The surface that this nanobody covers is helical, with nonpolar side chains set among charged and polar ones. It belongs to the UPF0342 protein BM613_05245, from Alicyclobacillaceae.

Target sequence: MNPYDKAHELVRALRESEEFRAMKKAVEQVGSDEQAKRMILDFHMKQLEFERKRLLGEETSQQDQADLQKLYDVLQLHTAVRDYLRAEYQFGVIVQDIQKIIADALQEVTLDPQ

Starting nanobody: EVQLVESGGGLVQPGRSLTLSCAASGFSISLALMGWYRQAPGKQRELVAAIHGGRTDYADSVKGRFTISRDNAKNSIYLQMNSLRPEDTALYYCAARLVFQRKAYWGQGTQVTVSS

However plausible, the structures and binding effects described here are predictions, not measurements. Each chain is numbered sequentially, without an antibody numbering scheme. Changes are always in the binder, and the partners they touch are in the target.

## Mutant 1: R97W

R97 lies in the binder's CDR3 loop, and its contacts are unknown because the starting design cannot be placed reliably on the target. R97W is expected to strengthen the complex greatly.

W97 rests against target H44, Q47, L48 and E51 and hydrogen-bonds to Q47. Its broad, rigid ring probably suits this helix face better than a flexible, charged chain does. This becomes the best design so far.

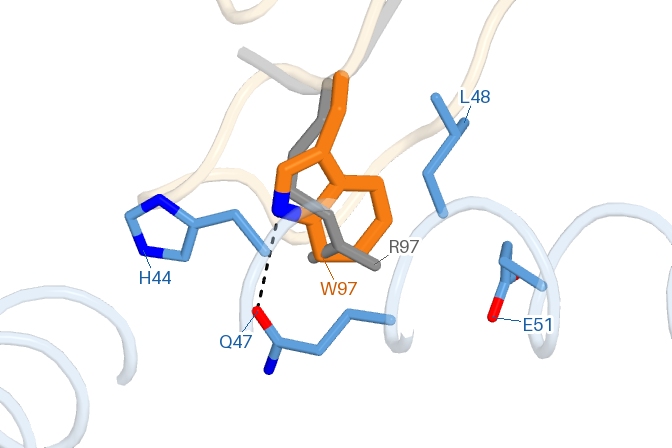
R97W, with the old side chain gray, the new one orange, and target H44, Q47, L48 and E51 blue. Dashes in these pictures mark polar contacts in a single prediction; a bond that most other predictions lack is treated as absent in the text.

## Mutant 2: L33V

In CDR1, L33 touches target L41, H44 and M45. The L33V mutant is predicted to bind about as well as the best design so far.

The shorter valine loses L41, but binder A50 picks it up, and framework Y37 gains contact with M45. These adjustments may offset the loss. Leucine stays.

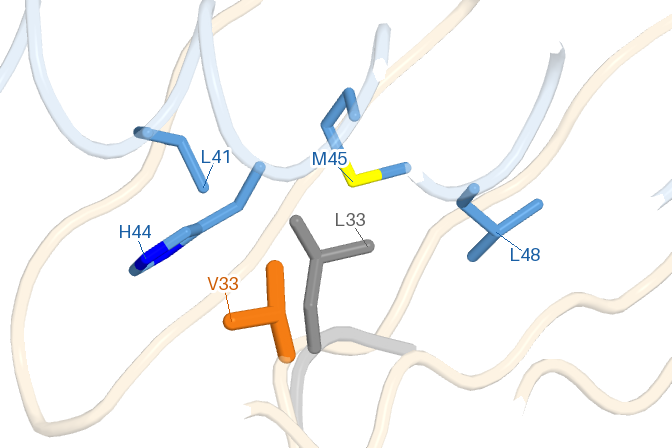
L33V beside target L41, H44, M45 and L48.

## Mutant 3: L33F, R55D, Q101M

L33 lies against target L41, H44 and M45, and Q101 in CDR3 against V95 and Q99. In CDR2, R55 forms a salt bridge with E34 but also touches the positive K37 and R38. The binder bearing L33F, R55D and Q101M is predicted to outperform the best design so far.

F33 covers I40, L41 and H44, while M101 keeps Q99. D55 pairs with K37, though near the like-charged E34. Altered packing or charge pairing could explain the gain, but no single change can be credited. All three are carried forward.

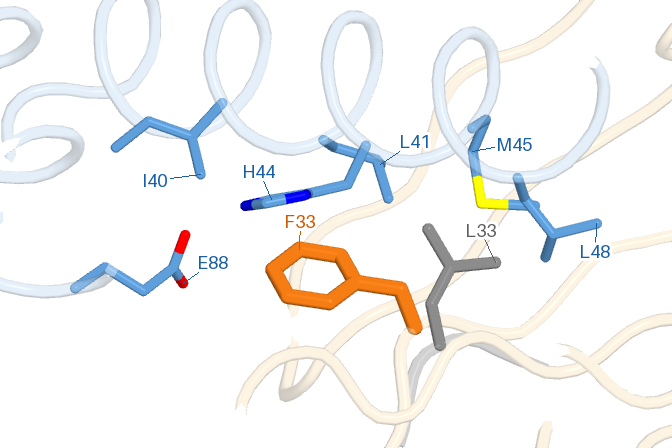
L33F among target I40, L41, H44 and M45.

## Mutant 4: T56I, F100M

T56 in CDR2 grazes target R38 and L41, while F100 in CDR3 sits against M23, E88, F91 and V95. When T56I and F100M are introduced into the best design so far, predicted binding declines.

I56 remains peripheral, and M100 trades V95 for G92. Poorer nonpolar packing at position 100 is a plausible cause, though T56I may contribute. Neither change is kept.

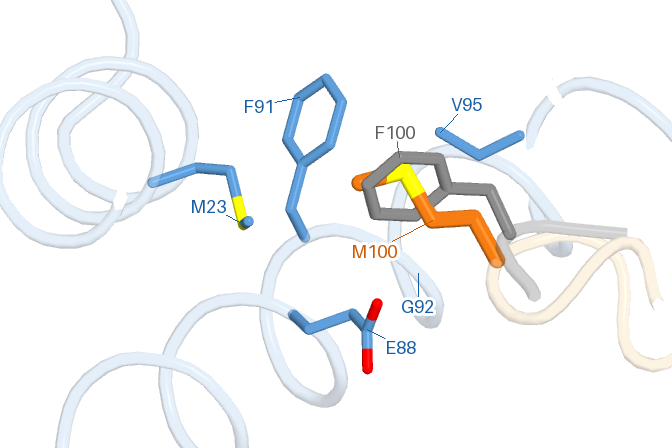
F100M with target M23, E88, F91, G92 and V95.

## Mutant 5: M101E, R102V

M101 touches target Q99, and its CDR3 neighbor R102 touches Q96 and forms a salt bridge with E51. The computed affinity conferred by M101E and R102V trails that of the best design so far.

Both glutamine contacts survive, but the salt bridge is gone. Making the loop more negative beside a surface carrying E51 and E88 may be unfavorable. The pair is dropped.

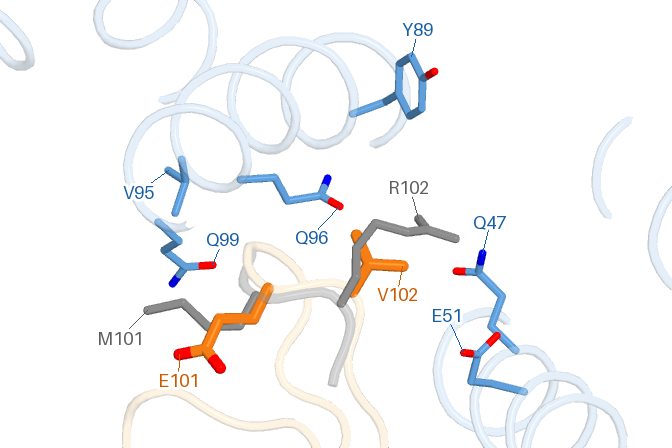
M101E and R102V near target E51, Q96 and Q99.

## Mutant 6: D57R

D57 in CDR2 leans on target R38, close to the similarly negative D42. D57R is expected to leave the strength of the complex essentially unchanged.

R57 forms a salt bridge with D42 and touches L41, but leaves R38. With both charges nearby on the target, the reversal may simply exchange partners. Aspartate stays.

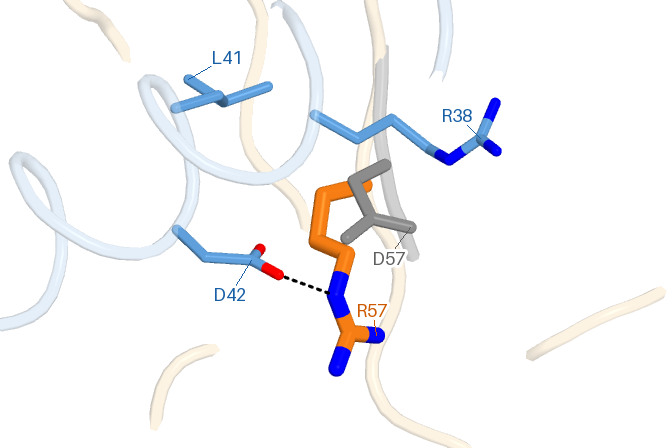
D57R beside target R38, L41 and D42.

## Mutant 7: T56E, F100W

T56 only brushes target R38 and L41, whereas F100 engages M23, E88, F91 and V95. The T56E and F100W mutant is predicted to bind less avidly than the best design so far.

E56 makes no salt bridge with R38. W100, like the earlier methionine, gains G92 and loses V95, suggesting that extra bulk does not improve the fit, although the two effects cannot be separated. Both changes are set aside.

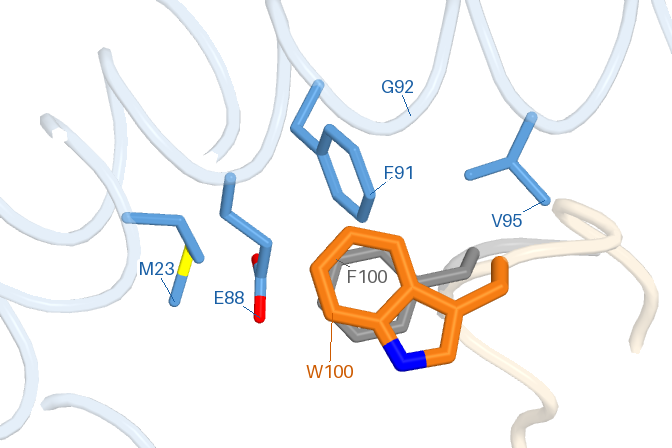
F100W with target M23, E88, F91, G92 and V95.

## Mutant 8: A50I, I51F, R102H

In CDR2, A50 touches target L41 and M45, and I51 skims L41. R102 pairs with E51 and touches Q96. The binder bearing A50I, I51F and R102H is predicted to underperform the best design so far by a wide margin.

I50 keeps only M45, F51 has no stable partner, and H102 lies against Y89 without the salt bridge. Binder F33 also loses I40 and L41. Crowding in CDR2 may compound the lost charge pair. None is retained.

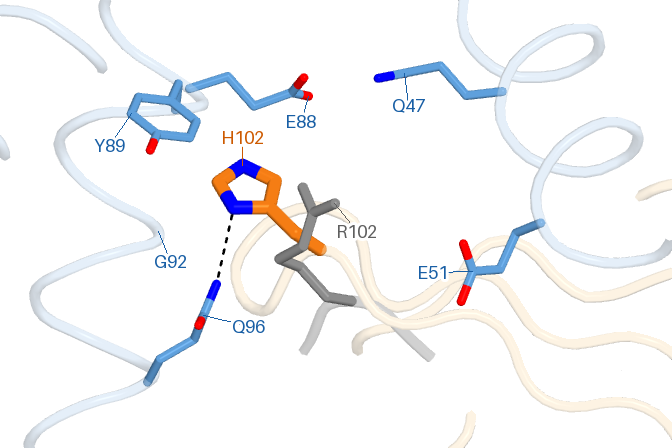
R102H near target E51, Y89 and Q96.

## Mutant 9: I51F, D55Y, A104F

I51 grazes target L41, D55 pairs with K37 near E34, and A104 in CDR3 just reaches L48 and E51. When I51F, D55Y and A104F enter the best design so far, modelled binding declines.

F51 remains marginal. Y55 spreads over E34, K37, R38 and L41 and hydrogen-bonds to R38, while F104 covers target L48, E51 and L55. These broader contacts do not explain the decline, though the K37 salt bridge is lost. The changes are dropped.

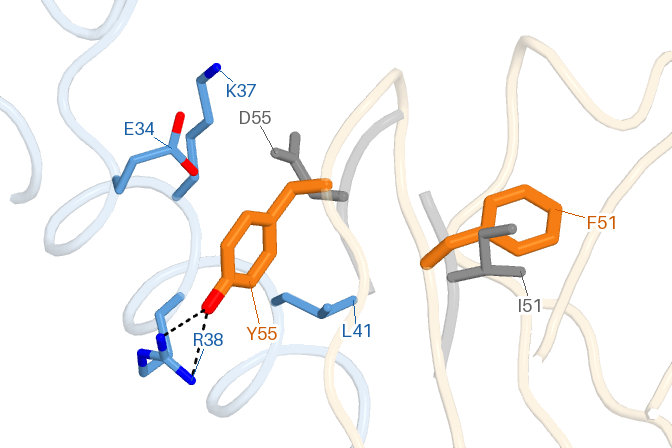
D55Y and I51F with target E34, K37, R38 and L41.

## Mutant 10: D55T

D55 forms its salt bridge with target K37 close to the negative E34. The predicted affinity conferred by D55T exceeds that of the best design so far.

T55 hydrogen-bonds to E34 and rests against K37 and R38. Arginine and aspartate each meet a like charge here, so a small, neutral hydroxyl side chain probably suits this mixed patch by bonding without repulsion. T55 is carried forward.

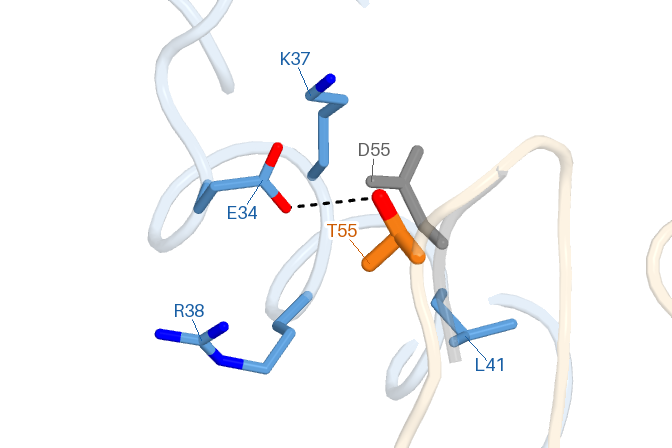
D55T beside target E34, K37 and R38.

## Mutant 11: F33L, M101A

F33 covers target I40, L41 and H44, and M101 lies against Q99. Together, F33L and M101A are expected to weaken the complex.

L33 exchanges I40 for M45, and A101 scarcely reaches Q96 and Q99. Hydrogen bonds from binder T55 to E34 and W97 to H44 also disappear. Reduced packing at either changed position could be responsible, and neither change is kept.

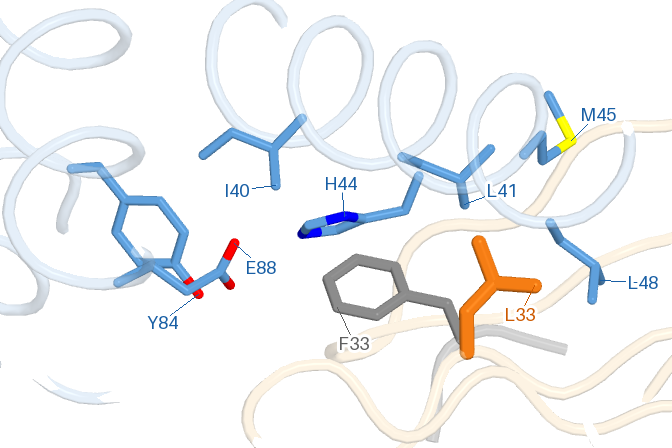
F33L among target I40, L41, H44 and M45.

## Mutant 12: F33V

Here F33, the partner of target I40, L41 and H44, is changed alone. The F33V mutant is predicted to bind much as the best design so far does.

V33 touches only H44 and M45, while CDR3 gains hydrogen bonds to Q47 and Q96. The bonds lost in mutant 11 are lost here too, which hints that M101A is the costlier change there. F33 stays, although its ring appears dispensable.

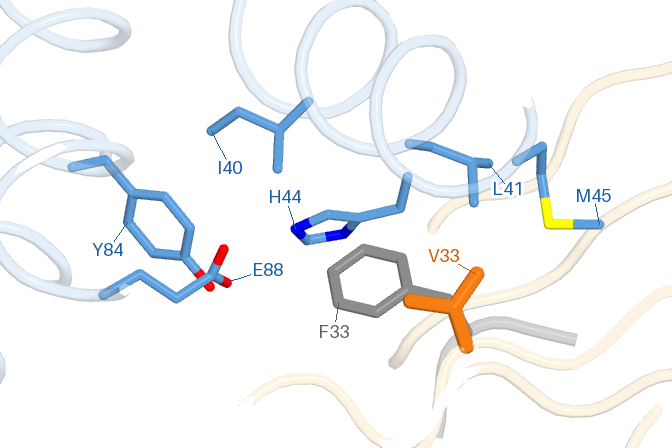
F33V among target I40, L41, H44 and M45.

## Mutant 13: D57S, V99T, F100N

D57 sits near target D42. In CDR3, V99 touches H44 and E88, and F100 touches M23, E88, F91 and V95. The binder bearing D57S, V99T and F100N is predicted to perform about like the best design so far.

It settles into a different position, with S57 on L41, T99 on H44 and Y89, and N100 on G92 and V93. Binder L31 takes over F91 and V95, perhaps compensating for the missing ring. The changes are not adopted.

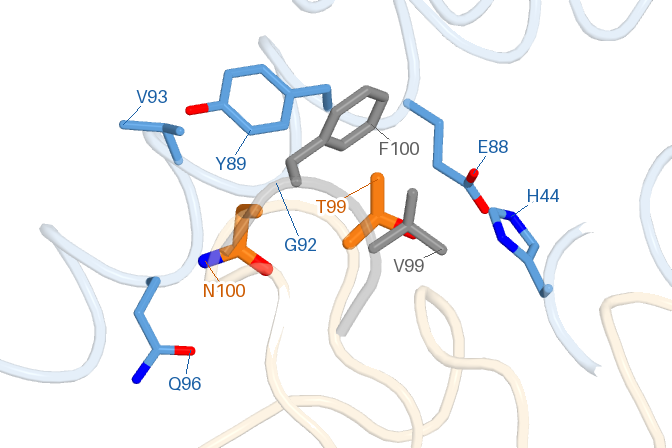
F100N and V99T near target H44, Y89, G92 and V93, with the old binder laid onto the new pose.

## Mutant 14: F100I, R102Y

F100 lies against target M23, E88, F91 and V95, while R102 now touches Y89 and Q96 without a salt bridge. When F100I and R102Y are introduced into the best design so far, predicted binding improves.

I100 keeps F91 and V95 and makes a backbone hydrogen bond to Q96. Y102 touches Q96 and hydrogen-bonds to E51. Bonds also form from binder W97 to Q47 and from the M101 backbone to Q99. The whole loop seems better seated, an effect that belongs to the pair, and both are carried forward.

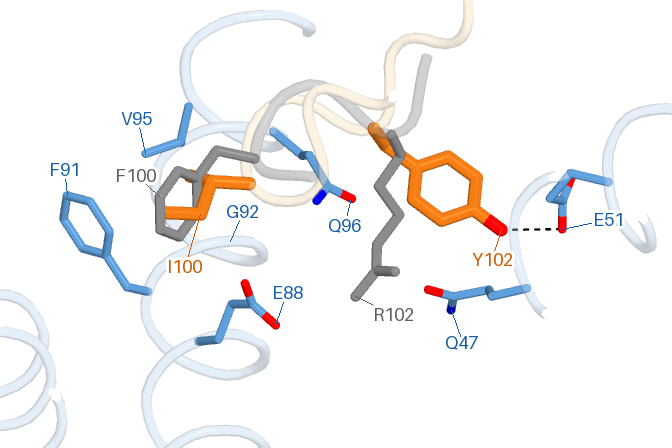
F100I and R102Y with target E51, F91, V95 and Q96.

## Mutant 15: V99Q, M101T

Binder V99 touches target H44 and E88, and M101 holds target Q99 through packing and a backbone hydrogen bond. The computed affinity conferred by V99Q and M101T falls far below that of the best design so far.

The new glutamine hydrogen-bonds to Y84 and E88 but leaves H44. T101 gives up target Q99 for a backbone bond to Q96, and binder I100 loses its own bond there. The new polar contacts probably cannot repay the lost packing and the cost of shedding water. Both changes are dropped.

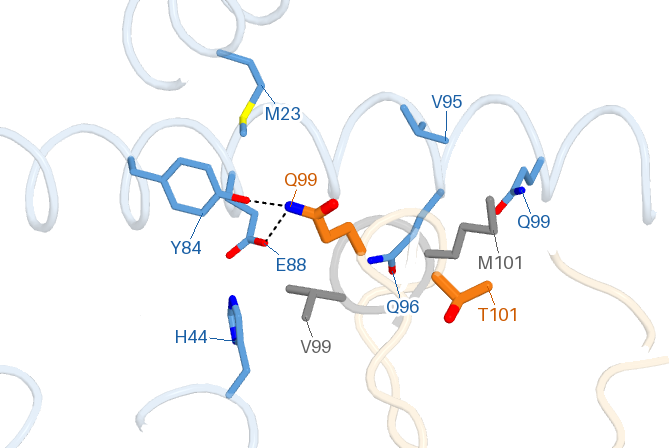
V99Q and M101T near target H44, Y84, E88, Q96 and Q99.

## Mutant 16: I100W

I100 rests on target F91 and V95, with a backbone hydrogen bond to Q96. I100W is expected to weaken the complex.

W100 touches M23, E88, F91 and G92 but loses V95, and the loop's backbone bonds to Q96 and Q99 disappear. The large ring likely displaces the loop from its favored seat. Isoleucine stays.

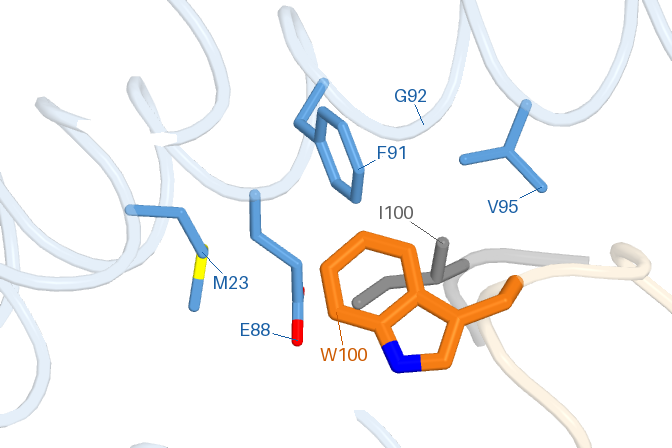
I100W with target M23, E88, F91, G92 and V95.

## What the predictions favor

The best design overall is mutant 14, which carries L33F, R55T, R97W, F100I, Q101M and R102Y. Its interface is modelled with confidence, and it is predicted to bind far better than the start.

Final nanobody: EVQLVESGGGLVQPGRSLTLSCAASGFSISLAFMGWYRQAPGKQRELVAAIHGGTTDYADSVKGRFTISRDNAKNSIYLQMNSLRPEDTALYYCAAWLVIMYKAYWGQGTQVTVSS

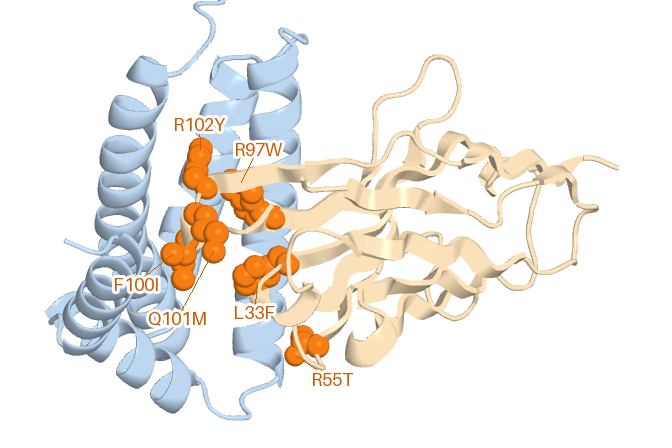
The whole final complex, with the target pale blue, the binder pale orange, and side chains that differ from the start as orange spheres.

The predictions favor an interface built around CDR3, with tryptophan at binder position 97 against target H44, Q47 and L48. Moderately sized nonpolar side chains follow: valine at 99, isoleucine at 100 and methionine at 101, with the loop backbone bonding to target Q96 and Q99. Tyrosine at 102 engages E51. Support for these four comes mostly from combined changes.

In CDR2, small, neutral threonine at 55 suits the mixed charges of target E34, K37 and R38. Position 57 tolerates either charge, and position 33 in CDR1 accepts nonpolar side chains of different sizes. Binder A50 and framework Y37, L47 and W106 together cover target L41, M45 and L48.

The predictions disfavor tryptophan at 100 and, less specifically, combinations that add bulk at 50 and 51, make 99 and 101 polar together, or put alanine or glutamate at 101. An extra salt bridge or a wider footprint does not by itself bring better predicted binding.